The target is the ERV/ALR sulfhydryl oxidase domain of the FAD-linked sulfhydryl oxidase ERV1 from Oryza sativa subsp. japonica.

Target sequence: APLTKEEVGRATWMLLHTIAAQFPDEPTRQQRRDARELMAIISRLYPCKECAEHFKEVLKANPVQAGSQAEFSQWLCYVHNVVNRSLGKPIFPCQRVNARW

Starting minibinder: DRERLREILRRLFPGKENSAFVRLFELFAEDPERLFSQMRDPESSPDVRELVRRFREENGLDAEFWQFQLS

All structures are predicted, and each binding outcome is computed from their interfaces rather than measured.

The first variant carries the binder replacements Asp1→Trp, Phe25→Trp, Gln69→Ile and Leu70→Asp. Originally, Asp1 pairs with target Arg44, Phe25 in helix 2 meets target Leu15, Ile19, Leu38 and Ile42, and Leu70 touches target Arg10. Predicted binding is weaker than that of the start, which remains the working design. The Arg44 salt bridge disappears, Asp70 only grazes Arg10, and Trp25 may crowd its hydrophobic site.

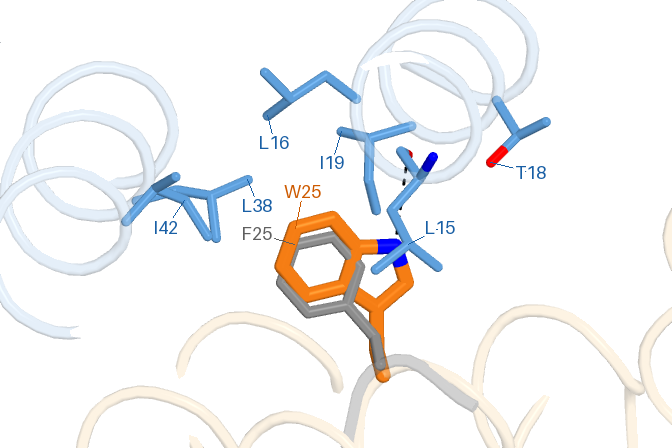
Phe25→Trp, with the old side chain gray and the new one orange, among target Leu15, Ile19, Leu38 and Ile42 in blue. In every panel, a dashed line is a polar contact in that particular model; only those that persist from model to model count as bonds in the text.

The second variant combines Ile8→Leu, Phe25→Ala, Phe55→Ala and Asn59→Ser. Ile8 in helix 1 contacts target Asp34, Glu37 and Leu38, and Phe55 in helix 4 covers target Met14 and Thr18. The set is predicted to stabilize the complex and is carried forward. Leu8 keeps the same partners, while both alanines give up contact. Removing the rings may let the helices settle against the target, as binder Phe13 now reaches target Phe23.

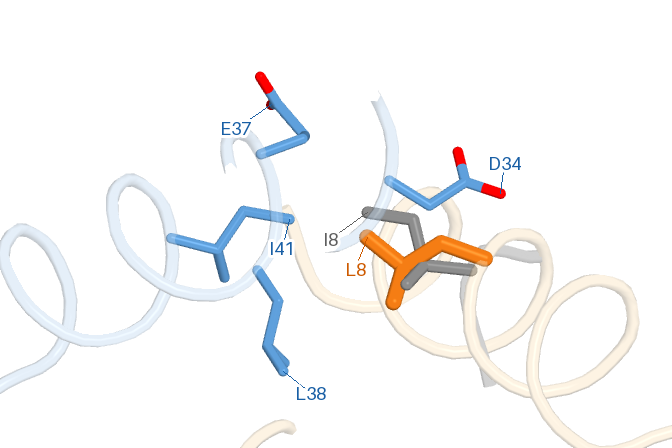
Ile8→Leu beside target Asp34, Glu37, Leu38 and Ile41.

Leu12→Ala, Phe28→Leu and Ala55→Phe follow. Leu12 lies against target Phe23, Gln31 and Asp34, Phe28 against target Leu15, Ile42 and Leu45, and Ala55 against target Thr18. Modelled binding after these replacements is far weaker, and they are dropped. The binder cannot be placed reliably, so no contacts explain the result. Shrinking two hydrophobic anchors while restoring a bulky ring is a possible cause.

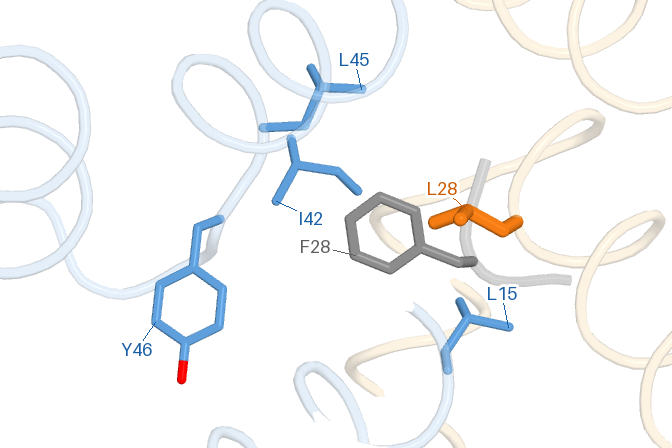
Phe28→Leu with target Leu15, Ile42, Leu45 and Tyr46.

Arg4→Phe and Leu5→Val alter helix 1, where Arg4 forms a salt bridge with target Glu37 close to the like-charged target Arg44, and Leu5 touches target Ile41. Computed binding resembles that of the working design, which stands. Phe4 rests on Glu37 and Ile41, and Val5 still meets Ile41. The added packing may offset the loss of the salt bridges from binder positions 1 and 4.

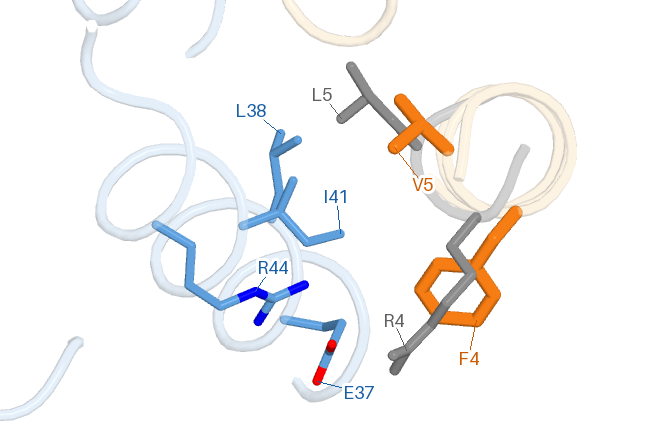
Arg4→Phe and Leu5→Val near target Glu37, Leu38, Ile41 and Arg44.

The next variant pairs Leu35→Phe in helix 3 with Gln69→Ala in helix 5. Leu35 has no lasting target contact, whereas Gln69 touches target Trp13 and His80 and hydrogen-bonds to the target Arg10 backbone. Predicted affinity improves over the working design, and both replacements are kept. Ala69 meets target His17 and forms a backbone-to-backbone hydrogen bond with target Met14, while Phe35 brushes target Ala11. A small residue may let helix 5 sit closer, though neither effect is isolated.

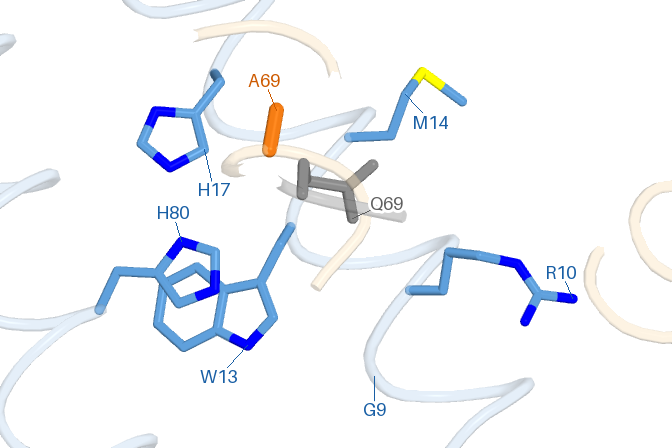
Gln69→Ala among target Arg10, Trp13, Met14, His17 and His80.

Leu12→Ile, Phe28→Tyr and Leu61→Gly revisit the anchors at target Phe23 and Leu15 and change a loop residue lying on target His17 and Ala21. This variant's expected binding is on par with that of the working design, and it is not adopted. Ile12 adds target Pro24, and Tyr28 hydrogen-bonds to the backbone of target Ile42 and Tyr46. Gly61 loses the loop's contacts, so gains and losses may cancel.

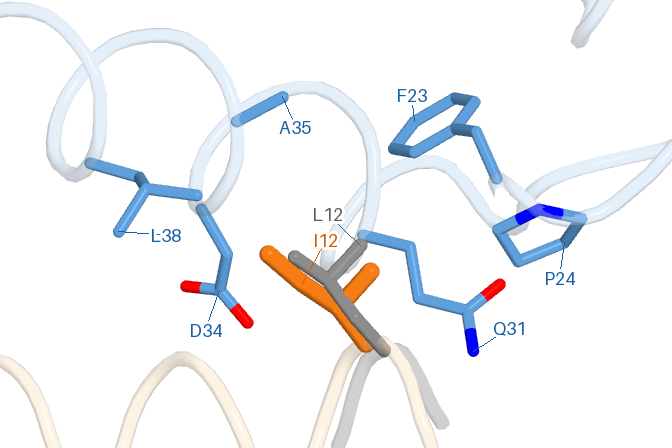
Leu12→Ile beside target Phe23, Pro24, Gln31 and Asp34.

Phe13→Ser, Phe21→Thr and Met39→Val replace two rings that share target Ile19 and Gln22, and a methionine on target Ala11. The set leaves the predicted stability of the complex about unchanged and is put aside. Ser13 loses steady contact, but Thr21 adds target Thr18 and Val39 adds target Met14, which may compensate.

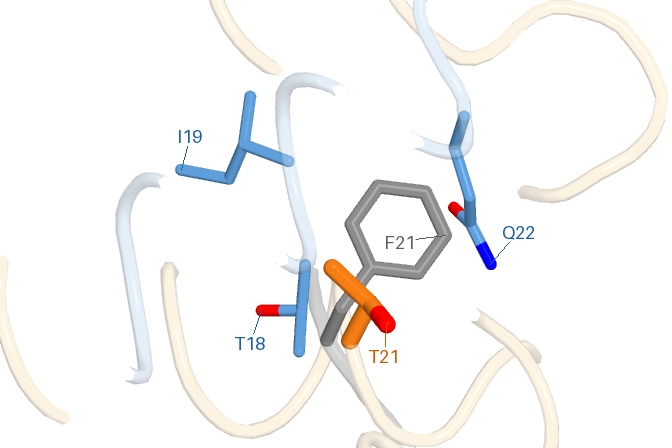
Phe21→Thr with target Thr18, Ile19 and Gln22.

Ala25→Phe, Arg40→Phe and Leu70→Ala come next. Ala25 skims target Leu15 and Ile19, and Leu70 rests on target Arg10 and Met14. Arg40 in helix 3 pairs with target Glu7 and hydrogen-bonds to the backbone of target Ala1 and Pro2. Computed binding afterward is weaker, and the variant is discarded. Phe25 regains its hydrophobic contacts, but Ala70 loses its packing and Phe40 cannot supply arginine's charge or hydrogen bonds, a plausible cost.

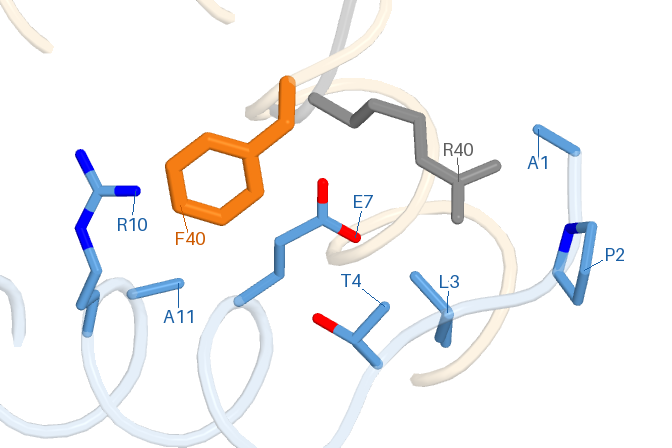
Arg40→Phe near target Ala1, Pro2, Glu7, Arg10 and Ala11.

Leu12→Ile returns with Phe21→Ala and Phe36→Ala. Phe21 touches target Ile19 and Gln22, and Phe36 spans target Leu3, Val8, Ala11 and Pro47. This variant is predicted to bind the target slightly better and becomes the working design. Ile12 again reaches target Pro24, with a backbone hydrogen bond to target Gln31. Ala21 still meets Gln22, and Ala36 keeps Leu3 and Val8, suggesting that neither site needs a ring.

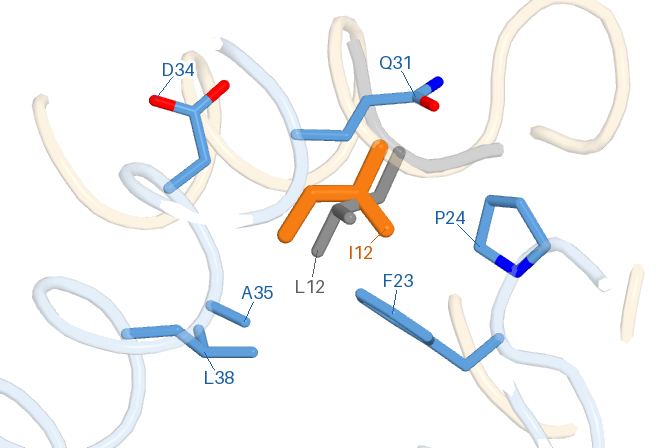
Leu12→Ile among target Phe23, Pro24, Gln31, Asp34 and Leu38.

Another variant carries Leu9→Ala, Phe28→Tyr and Leu61→Gly. Leu9 has no consistent target partner, Phe28 sits on target Leu15, Ile42 and Leu45, and Leu61 now only grazes the target. Modelled binding is level with that of the working design, which is retained. Tyr28 keeps the ring's contacts and adds target Thr12. The exchange is conservative, and the two leucines probably have little contact to lose.

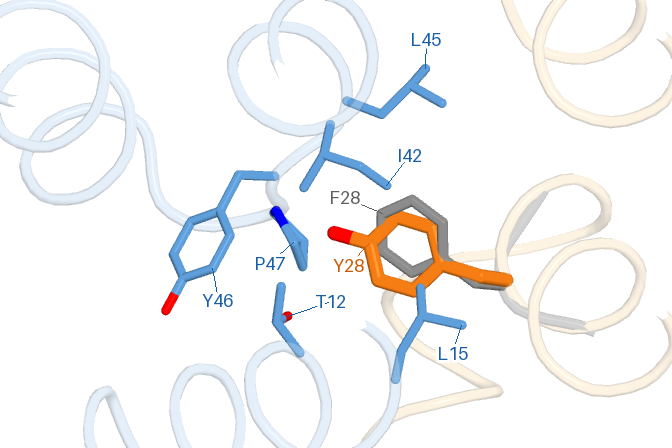
Phe28→Tyr beside target Thr12, Leu15, Ile42 and Leu45.

Leu8→Tyr, Glu58→Ser, Leu61→Ile and Ala69→His are applied together. Leu8 contacts target Asp34, Glu37 and Leu38, Glu58 hydrogen-bonds to target Gln22, and Ala69 now lightly touches target Trp13, His17 and His80. Expected affinity declines from the working design, so the set is dropped. Tyr8 trades Leu38 for target Ile41, His69 hydrogen-bonds to target Asn84, and binder Arg4 loses its salt bridge. The larger side chains may displace their helices.

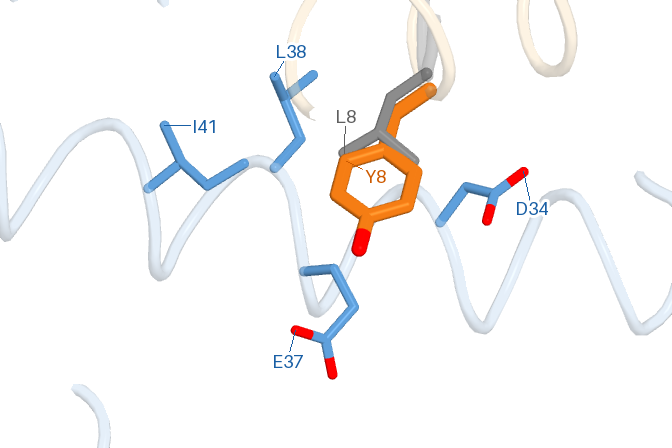
Leu8→Tyr with target Asp34, Glu37, Leu38 and Ile41.

Arg2→Tyr, Arg4→Trp and Ala21→Gln follow. Arg2 brushes target Leu45, Arg4 pairs with target Glu37, and Ala21 meets target Thr18 and Gln22. The replacements leave the complex about as stable in the prediction and are not kept. Trp4 substitutes a hydrogen bond for the salt bridge, Gln21 adds target Ile19, and Tyr2 finds no steady partner. These positions appear tolerant.

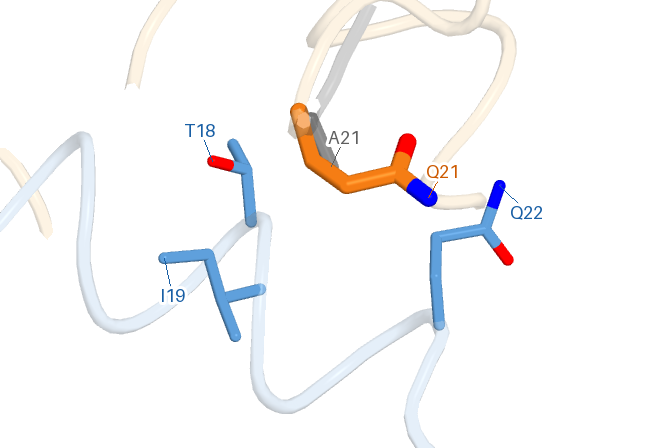
Ala21→Gln near target Thr18, Ile19 and Gln22.

Leu9→Ala and Phe28→Tyr recur, now with Asp47→Glu in helix 4. Of the old residues, only Phe28 steadily engages the target, at Leu15, Ile42 and Leu45. Predicted binding after these replacements is slightly stronger, and all three are carried forward. Tyr28 keeps the same partners, and Ala9 and Glu47 stay off the interface, so their contacts do not explain the gain. Unlike the earlier Gly61 combination, this one retains Leu61, whose contact with target Ala21 may help.

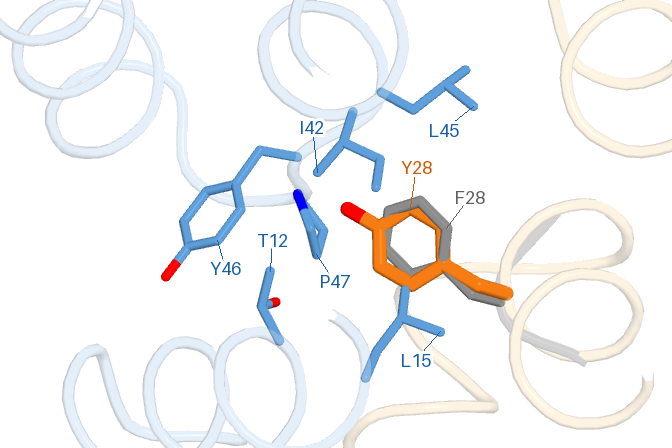
Phe28→Tyr among target Leu15, Ile42, Leu45, Tyr46 and Pro47.

Phe13→Val and Phe35→Ile exchange rings for branched side chains. Phe13 covers target Ile19, Gln22 and Phe23, and Phe35 now lies on target Ala11 and Leu15. Computed binding trails far behind that of the working design, which stands. Val13 reaches only Gln22, and Ile35 scarcely meets Ala11. Since serine is tolerated at position 13 in another combination, the cause may be the loss of Phe35, or of Phe13 once its binder neighbor at 21 is alanine.

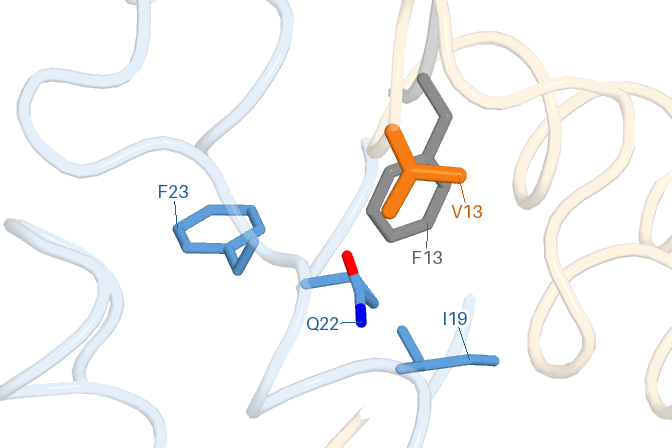
Phe13→Val beside target Ile19, Gln22 and Phe23.

Arg23→Gln, Ser44→Arg, Leu61→Lys and Leu70→Glu form the next variant. The first two positions lack steady target contacts, while Leu61 touches target Ala21 and Leu70 touches target Arg10 and Met14. Predicted affinity falls below that of the working design, and the set is discarded. Lys61 hydrogen-bonds to target Val97 and Asn98, and Glu70 keeps leucine's partners. Desolvating these charges may cost more than the new bonds return.

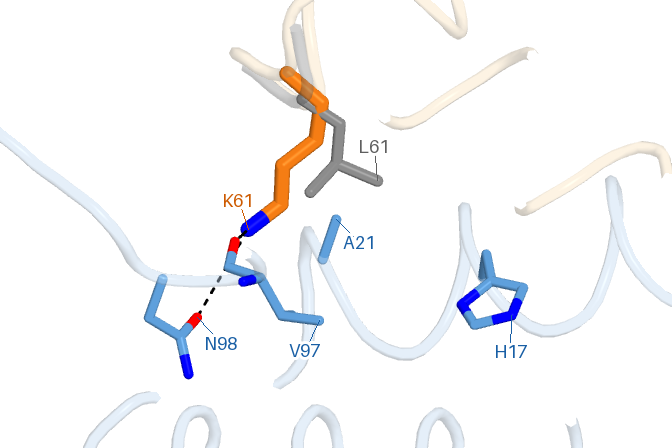
Leu61→Lys with target His17, Ala21, Val97 and Asn98.

Arg4→Asn, Leu61→Thr and Asp62→Ile are then combined. Arg4 engages target Glu37 and Ile41, Leu61 rests on target Ala21, and Asp62 has no regular partner. This variant is expected to bind the target less well and is not adopted. All three new residues make only glancing contact. Asn4 offers neither the salt bridge nor the packing of the tolerated aromatic residues, which may contribute.

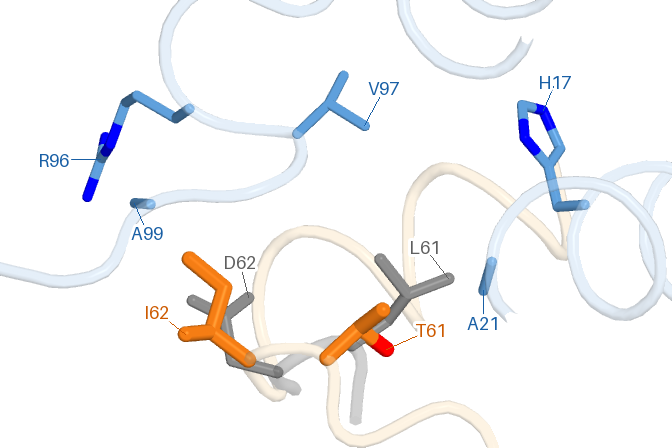
Leu61→Thr and Asp62→Ile near target Ala21, Arg96 and Val97.

The best design overall carries Ile8→Leu, Leu9→Ala, Leu12→Ile, Phe21→Ala, Phe25→Ala, Phe28→Tyr, Leu35→Phe, Phe36→Ala, Asp47→Glu, Phe55→Ala, Asn59→Ser and Gln69→Ala. It is predicted to bind far better than the start, with a confidently modelled interface.

Final sequence: DRERLRELARRIFPGKENSAAVRLAELYAEDPERFASQMRDPESSPEVRELVRRAREESGLDAEFWQFALS

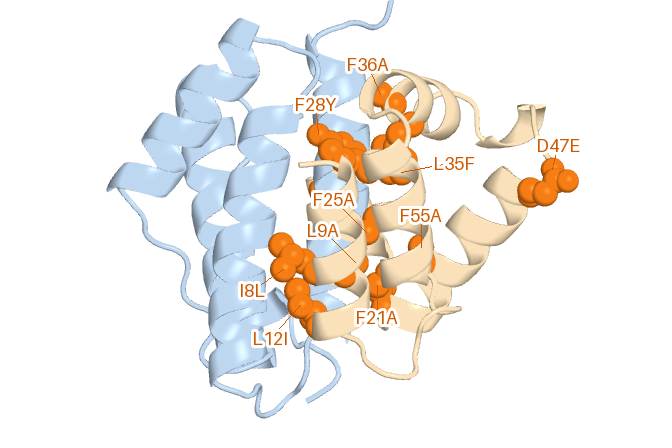
The final complex, with the target pale blue, the binder pale orange and side chains that differ from the start as orange spheres.

The predictions favor a hydrophobic binder face with selectively placed rings: Tyr or Phe at 28 against target Leu15, Ile42 and Leu45, Phe35 against target Ala11 and Leu15, and probably Phe13 against target Ile19 and Phe23. Aliphatic residues suit binder positions 8, 12 and 70, and binder Phe65, Trp66 and Phe68, never varied, cover the region of target His17 and Phe92. Binder Asp1, Arg4, Arg11, Arg40 and Glu64 supply opposite charges to target Arg44, Glu37, Asp34, Glu7 and Arg96, respectively, although a ring also serves at 4.

With the caution that every variant changes several residues, the predictions favor alanine at binder positions 25, 55 and 69. They disfavor added bulk there or at 8, shrinking the anchors at 12, 28 and 35, giving up Arg40 or Leu70, and placing short polar residues at 4 and 61.